# Design review: an antibody Fv against a 4'-phosphopantetheinyl transferase domain

The starting design was an antibody Fv seated over a short loop and its flanking helices on a Bacillaceae 4'-phosphopantetheinyl transferase domain-containing protein. All structures and binding effects here were computed, not measured.

Target: MKVFGLGVDIVDRERVERLTCKGSITCFIEKWLSTDERKYLETTTNKVELFSIIFSIKEAFIKASSGHVKLKDIKKIRVVMSEGAYSVSYDDFLKNKHCWITTNVFPNYTISSVTIVII

Starting design: VH: QITLKESGPTLVKPTQTLTLTCTVSGFSLTEYHVHWIRQPPGKALEWLGVIFTSGRAAYNAAFMSRLTITKDNSKNQVVLTMNNMDPVDTATYYCARTEIFNPPFDYWGQGTLVTVSS VL: DIQMTQSPSSLSASVGDRVTITCKASQDIDENLAWYQQKPGKAPKLLIYDASKRYTGVPDRFSGSGYGTDFTFTISSLQPEDIATYFCQQVLDLPFTFGQGTKLEIK

Predicted structure:
Amino acid sequence: MKVFGLGVDIVDRERVERLTCKGSITCFIEKWLSTDERKYLETTTNKVELFSIIFSIKEAFIKASSGHVKLKDIKKIRVVMSEGAYSVSYDDFLKNKHCWITTNVFPNYTISSVTIVII
Amino acid sequence: QITLKESGPTLVKPTQTLTLTCTVSGFSLTEYHVHWIRQPPGKALEWLGVIFTSGRAAYNAAFMSRLTITKDNSKNQVVLTMNNMDPVDTATYYCARTEIFNPPFDYWGQGTLVTVSS
Amino acid sequence: DIQMTQSPSSLSASVGDRVTITCKASQDIDENLAWYQQKPGKAPKLLIYDASKRYTGVPDRFSGSGYGTDFTFTISSLQPEDIATYFCQQVLDLPFTFGQGTKLEIK
Repeated sequence: MKVFGLGVDIVDRERVERLTCKGSITCFIEKWLSTDERKYLETTTNKVELFSIIFSIKEAFIKASSGHVKLKDIKKIRVVMSEGAYSVSYDDFLKNKHCWITTNVFPNYTISSVTIVII
Repeated sequence: QITLKESGPTLVKPTQTLTLTCTVSGFSLTEYHVHWIRQPPGKALEWLGVIFTSGRAAYNAAFMSRLTITKDNSKNQVVLTMNNMDPVDTATYYCARTEIFNPPFDYWGQGTLVTVSS
Repeated sequence: DIQMTQSPSSLSASVGDRVTITCKASQDIDENLAWYQQKPGKAPKLLIYDASKRYTGVPDRFSGSGYGTDFTFTISSLQPEDIATYFCQQVLDLPFTFGQGTKLEIK
């Protein structure tokens, strides 16, 4: 088992709240989030928190990919939520790899780390 | 059935503090952001600030030193406080809402005229 | 701050006329523009969002177009109930900013 890469991202809650007021956020959501992630945002009461989690995981994953996954492909990074844990689905890049994801939510910040390992 | 209504004094003296209340009906302050906007007579509308669903606020830098926006979700009230009023602050004050992730103001209050004079 | 320049400031037209109002942004705002109608003593009403999309319940005679910095609002056939002030708003970034308004009157 070999570490391919590590990424960490910190999202400021105030920054996300300001984004929720900006007109560009509609296009951002369509461009950045999968259909399933958008449905999740529509049904949750904690929309800012959930957006912060998804956003920070995607950013951390891009960083962990060491240039193999680009920002333009962010919508293809599918954040999957099950039983209190998050995982990432992405094309053939992850075929022989596994992602370990840790997310911590604080009052003013969301911090996600992604470790990609070769299996 | 969605309404916003501004209430408060219509006349304040220079240097006094203005307090306006926006009472909302037909929606929850936990699901929508509420903004304050004003229009001086014969001039363009000016955005003052917003209170987010979380209860945090953001302000226009031009007013930030004397402006506070708070809310009480259980009372359906958003409160604007503006210190050190001046005759140039004479305007009609509106509250308006936006959806999270959808920024146009879909509903506005009727507005309340506030005159600042001796 | 993004400045919005609206023209004309006032407009007189006859029932049935086509009315055009323009709004110009000081920087590229893509399609992030809204149009509002406000009658005296009444709350503003949203007519157009995303530069060209009609809000629910808005009659077909109201339309908008534009992208980037130059935007147009059109009433295809003016009706007596359309007497109002119309204004645009950029919704790209905070602080939100507005055009000065166009007061529309019937001849």

H: and L: mark the binder's heavy and light chains, each numbered sequentially, and target residues have no prefix.

H:F101 lay against target T20, I25, I29, L41, K47 and F51, while H:H33, H:F52, L:L94 and L:F96 surrounded C21. In the target loop, K22 formed a salt bridge with L:D93, and G23 a backbone hydrogen bond with L:V91. H:S54 and H:R56 met E17 on the preceding helix.

## Trial 1: P to G at H:103, L to F at L:94

H:P103 had rested on K22 and G23, and L:L94 on C21. In the prediction, the double mutant looked like a step backward. It could not be placed reliably, so contacts offered no explanation. Glycine may have loosened CDR-H3, or phenylalanine crowded C21.

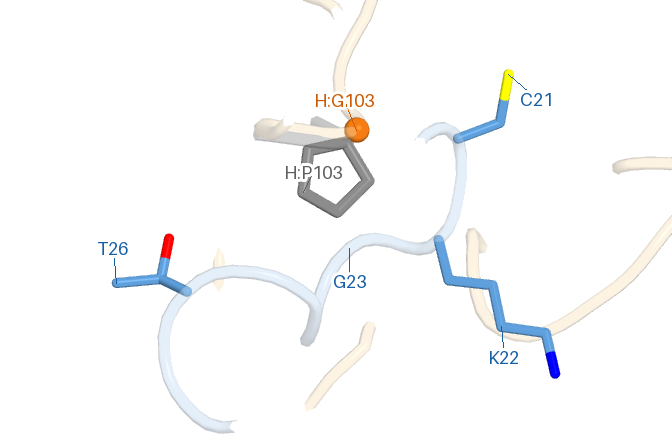
P to G at position H:103, with the old residue gray, the new one orange, and target C21, K22, G23 and T26 blue. Here and below, any dashes link polar atoms that lie close in one sampled model; the text follows the consensus of the predictions, so the two can differ.

## Trial 2: F to N at H:52

The H:F52 ring had covered E17, R18 and C21. With asparagine, predicted association was strongly disfavored relative to the incumbent. No dependable pose emerged, but a small polar amide probably could not replace the ring's broad contact with the helix.

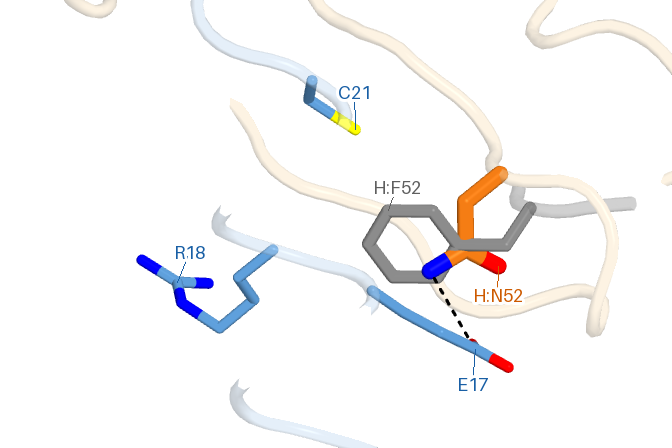
F to N at position H:52, beside target E17, R18 and C21.

## Trial 3: A to Q at H:58, F to Y at H:101

H:A58 had grazed R18, while H:F101 filled the largely hydrophobic patch around I25 and I29. This variant was predicted to bind more loosely, and its placement was uncertain. Burying a tyrosine hydroxyl may have been costly, although the glutamine could also have contributed.

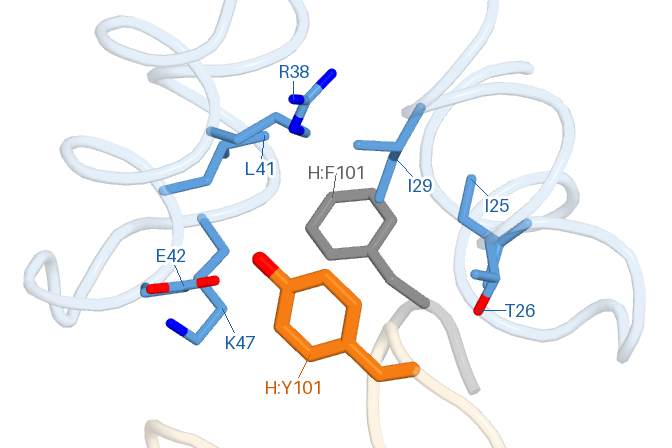
F to Y at position H:101, near target I25, I29, L41 and K47.

## Trial 4: H to M at H:35, N to H at L:32

H:H35 had scarcely reached C21, while L:N32 contacted G23 and hydrogen-bonded to the S24 backbone. Modelled binding remained comparable, and the start stayed the incumbent.

H:M35 was similarly peripheral. L:H32 lay against both G23 and S24 and bonded to the G23 backbone, apparently trading one hydrogen bond for another. H:R56 lost its packing against E17.

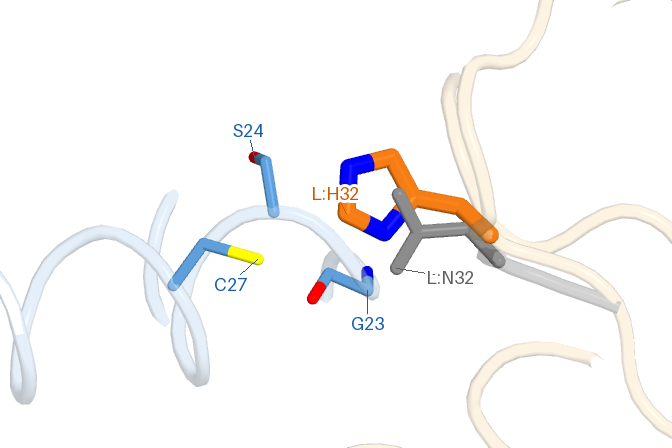
N to H at position L:32, beside target G23, S24 and C27.

## Trial 5: I to V at H:100, N to F at L:32

H:I100 had leaned on T20 and K47, and L:N32 had met G23 and the S24 backbone. In predicted binding, the pair was an improvement over the incumbent, and both changes were kept.

H:V100 retained both partners, and L:F32 covered G23 and S24 without a hydrogen bond. H:E31 gained contact with T45, while H:F101 lost its backbone bond to T20. Aromatic packing on the loop may have outweighed the lost bonds, but neither change was tested alone.

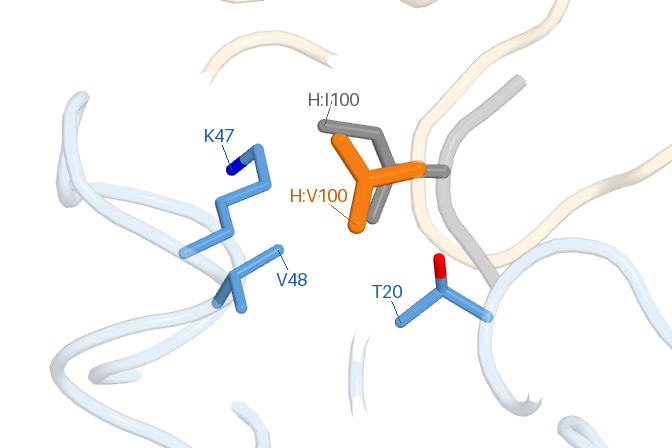
I to V at position H:100, beside target T20, K47 and V48.

## Trial 6: T to S at H:30

H:T30 had only brushed T45. The serine mutant looked like a wash in the prediction and was not kept. Its contact was equally faint, suggesting that threonine's methyl group contributed little.

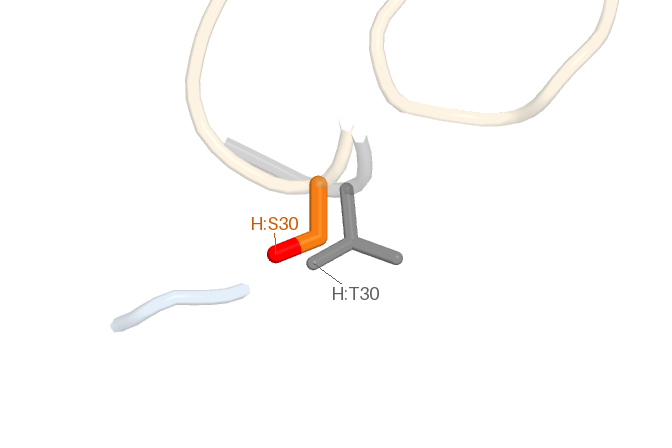
T to S at position H:30, with no target residue near enough to draw.

## Trial 7: R to H at H:56, A to Y at H:58

H:R56 had lain against E14 and E17, with a salt bridge to E17 and a hydrogen bond to N108. H:A58 had hardly reached R18. For the binder carrying both changes, computed association was on par with the incumbent, which stayed.

H:H56 only skimmed E17 and N108, H:Y58 settled against R18, and H:F52 lost C21. The new packing may have offset the losses, or none of these contacts mattered much.

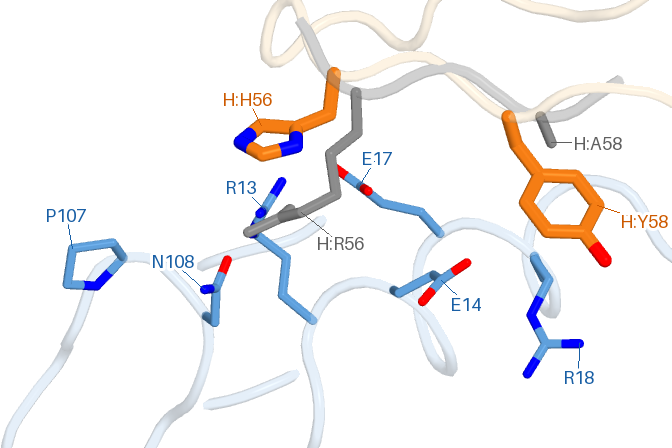
R to H at position H:56 and A to Y at position H:58, near target E14, E17, R18 and N108.

## Trial 8: H to Y at H:33

In the incumbent, H:H33 had hydrogen-bonded to T20. The tyrosine variant was predicted to bind more tightly and was carried forward. H:Y33 still bonded to T20 and added packing on C21, although H:R56 stopped packing against E17. The larger ring probably filled the space better while preserving the polar contact.

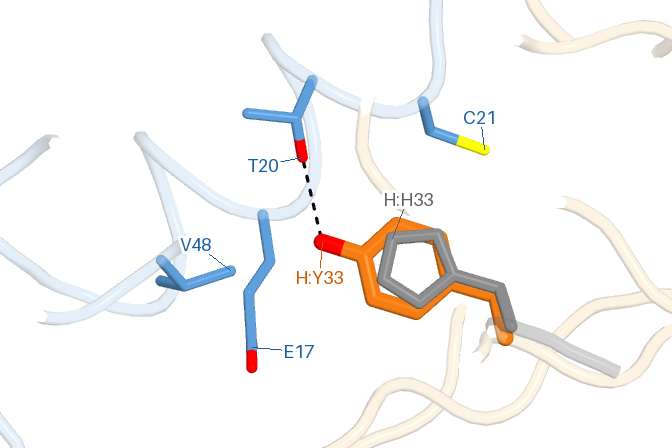
H to Y at position H:33, near target E17, T20, C21 and V48.

## Trial 9: F to Y at L:96

L:F96 had only marginal contact with C21 in the incumbent. Predicted binding improved with tyrosine, and this variant became the incumbent.

L:Y96 pressed against C21 and hydrogen-bonded to its backbone, so the added hydroxyl likely anchored the ring. L:L92 gained a backbone bond to G23, and L:D93 gained packing on K22. H:P103 exchanged K22 and G23 for C21, and H:F52 lost R18.

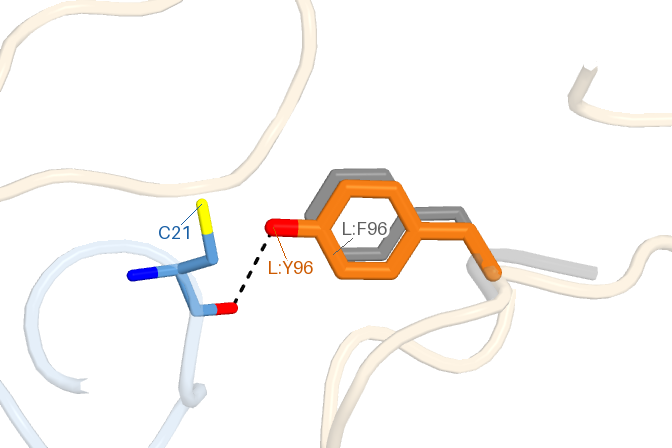
F to Y at position L:96, beside target C21.

## Trial 10: V to K at H:100

H:V100 had sat against T20 and K47. In predicted binding, lysine was a large step backward from the incumbent.

H:K100 merely grazed T45, K47 and V48. H:F52 regained R18, but packing was lost between H:E31 and T45, H:Y33 and T20, and H:P103 and I25. A long, positive side chain probably fitted poorly beside the like charge of K47.

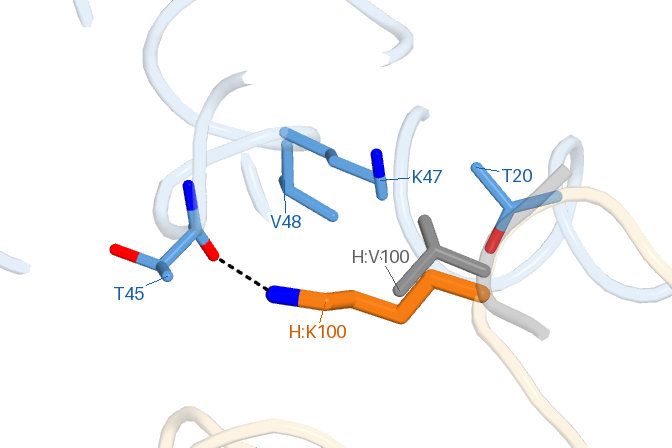
V to K at position H:100, near target T20, T45, K47 and V48.

## Trial 11: F to I at H:101, F to L at L:32

H:F101 had contacted T20, I25, I29, L41, K47 and F51, while L:F32 covered G23 and S24. As modelled, this mutant looked like a setback.

H:I101 reached only I25 and I29, and L:L32 only G23. H:Y33, H:P103 and L:D93 also lost packing. The smaller aliphatic side chains apparently could not span the same surfaces, though their separate costs were unresolved.

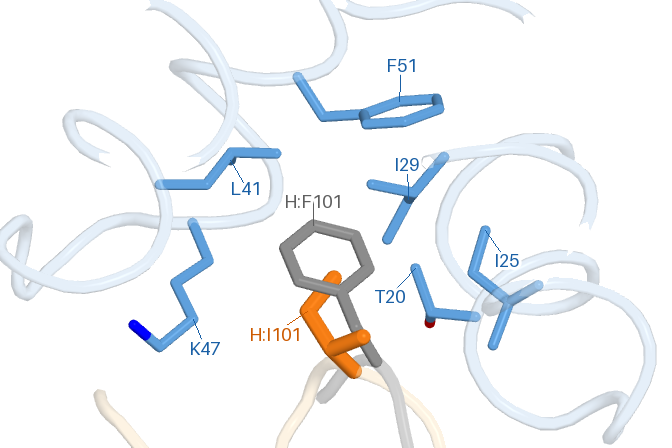
F to I at position H:101, among target T20, I25, I29, L41, K47 and F51.

## Trial 12: N to T at H:102

H:N102 had made glancing contact with T26. With threonine, predicted association matched the incumbent's, and the change was dropped. H:T102 had no consistent partner, and H:Y33 lost packing on T20. The side chain at H:102 seemed to contribute little.

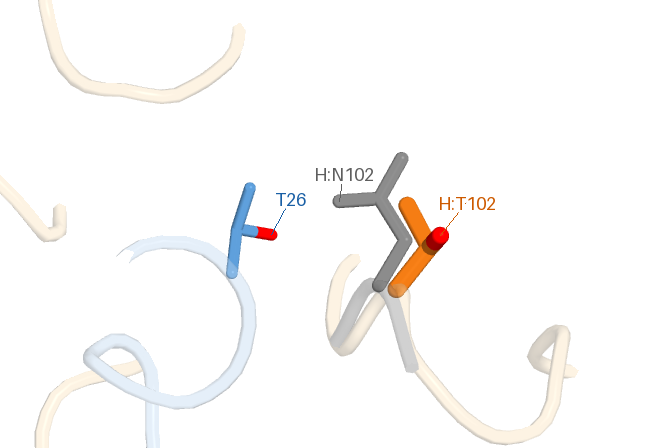
N to T at position H:102, near target T26.

## Trial 13: F to Q at H:52, D to Y at L:50

H:F52 had rested on E17 and C21, while L:D50 had no lasting target contact. This variant was expected to bind more loosely than the incumbent.

H:Q52 contacted E17 and bonded to its backbone, and L:Y50 reached T26. However, H:Q52, H:P103 and L:Y96 all lacked packing on C21. Together with trial 2, this suggested a need for the ring at H:52, although a cost from L:Y50 could not be excluded.

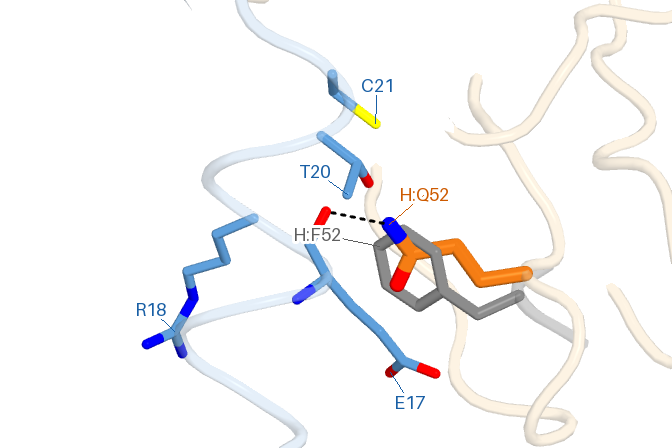
F to Q at position H:52, near target E17, R18, T20 and C21.

## Trial 14: R to K at H:56

H:R56 had touched E14, formed a salt bridge with E17 and bonded to N108, but lay near the like-charged R13. Computed binding remained comparable with lysine, so arginine stayed.

H:K56 only brushed E14 and N108, and H:Y33 lost packing on T20. In possible compensation, H:F52 regained R18, and backbone hydrogen bonds linked H:S54 to E17 and H:V100 to T20.

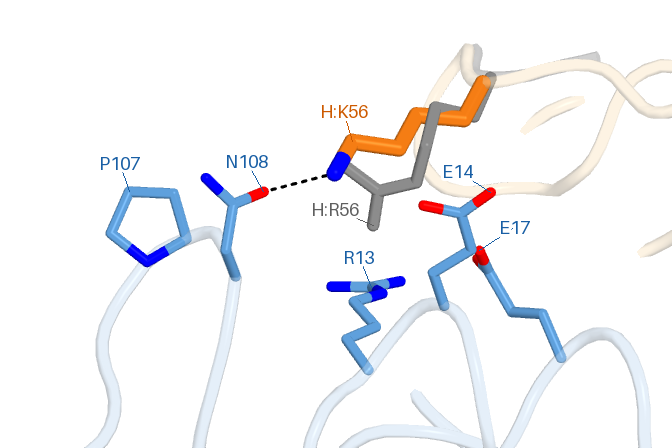
R to K at position H:56, near target R13, E14, E17 and N108.

## Trial 15: R to G at H:56

This change removed the side chain that had engaged E14, E17 and N108. In predicted binding, it was neither a gain nor a loss, and the incumbent stood. H:G56 scarcely reached R13. As the histidine and lysine variants also suggested, arginine seemed to offer little net benefit, perhaps because repulsion from R13 offset its salt bridge.

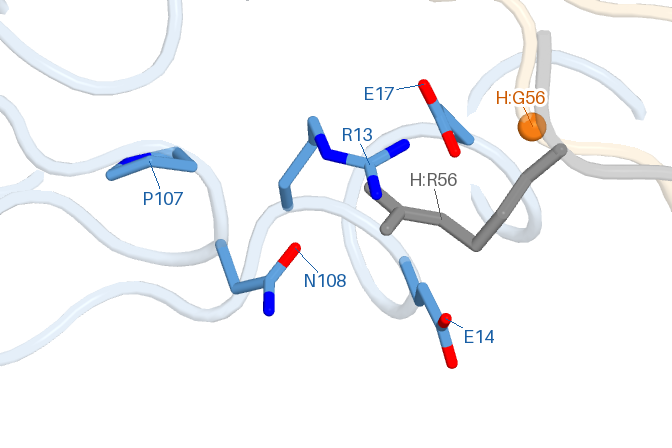
R to G at position H:56, near target R13, E14, E17 and N108.

## The best design

The variant from trial 9 ranked best, with predicted binding far better than the start's. It carried H to Y at position H:33, I to V at position H:100, N to F at position L:32 and F to Y at position L:96, and its interface was modelled with confidence.

Final design: VH: QITLKESGPTLVKPTQTLTLTCTVSGFSLTEYYVHWIRQPPGKALEWLGVIFTSGRAAYNAAFMSRLTITKDNSKNQVVLTMNNMDPVDTATYYCARTEVFNPPFDYWGQGTLVTVSS VL: DIQMTQSPSSLSASVGDRVTITCKASQDIDEFLAWYQQKPGKAPKLLIYDASKRYTGVPDRFSGSGYGTDFTFTISSLQPEDIATYFCQQVLDLPYTFGQGTKLEIK

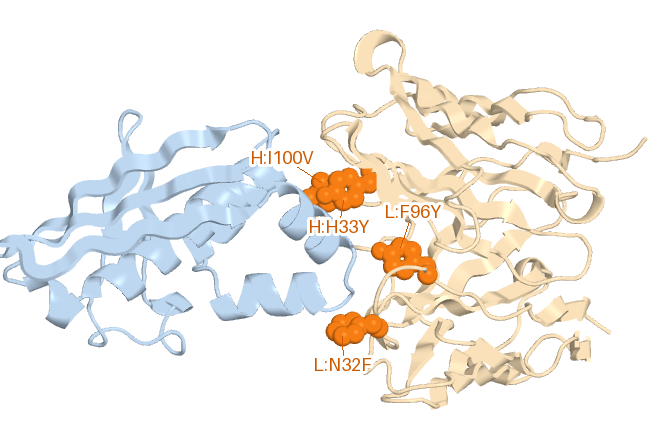
The final complex, with the target pale blue, the binder pale orange and the side chains that differ from the start as orange spheres.

## What the target wanted

The predictions favored aromatic side chains around the target stretch from T20 to I25. Tyrosines at H:33 and L:96 each helped individually, combining packing with hydrogen bonds to T20 and the C21 backbone, respectively. Phenylalanine was favored at H:52, over E17 and C21. Paired changes supported phenylalanine at H:101 in the hydrophobic patch, and a compact valine at H:100 together with phenylalanine at L:32. The backbone bonds from L:V91 and L:L92 to G23 and the L:D93 salt bridge to K22 also held the loop in the model, though those positions were never varied.

The predictions argued most strongly against asparagine at H:52 and lysine at H:100. Glutamine at H:52, tyrosine or isoleucine at H:101, glycine at H:103, leucine at L:32 and phenylalanine at L:94 were also suspect, but were tested only in pairs. H:30, H:56 and H:102 tolerated every replacement tried.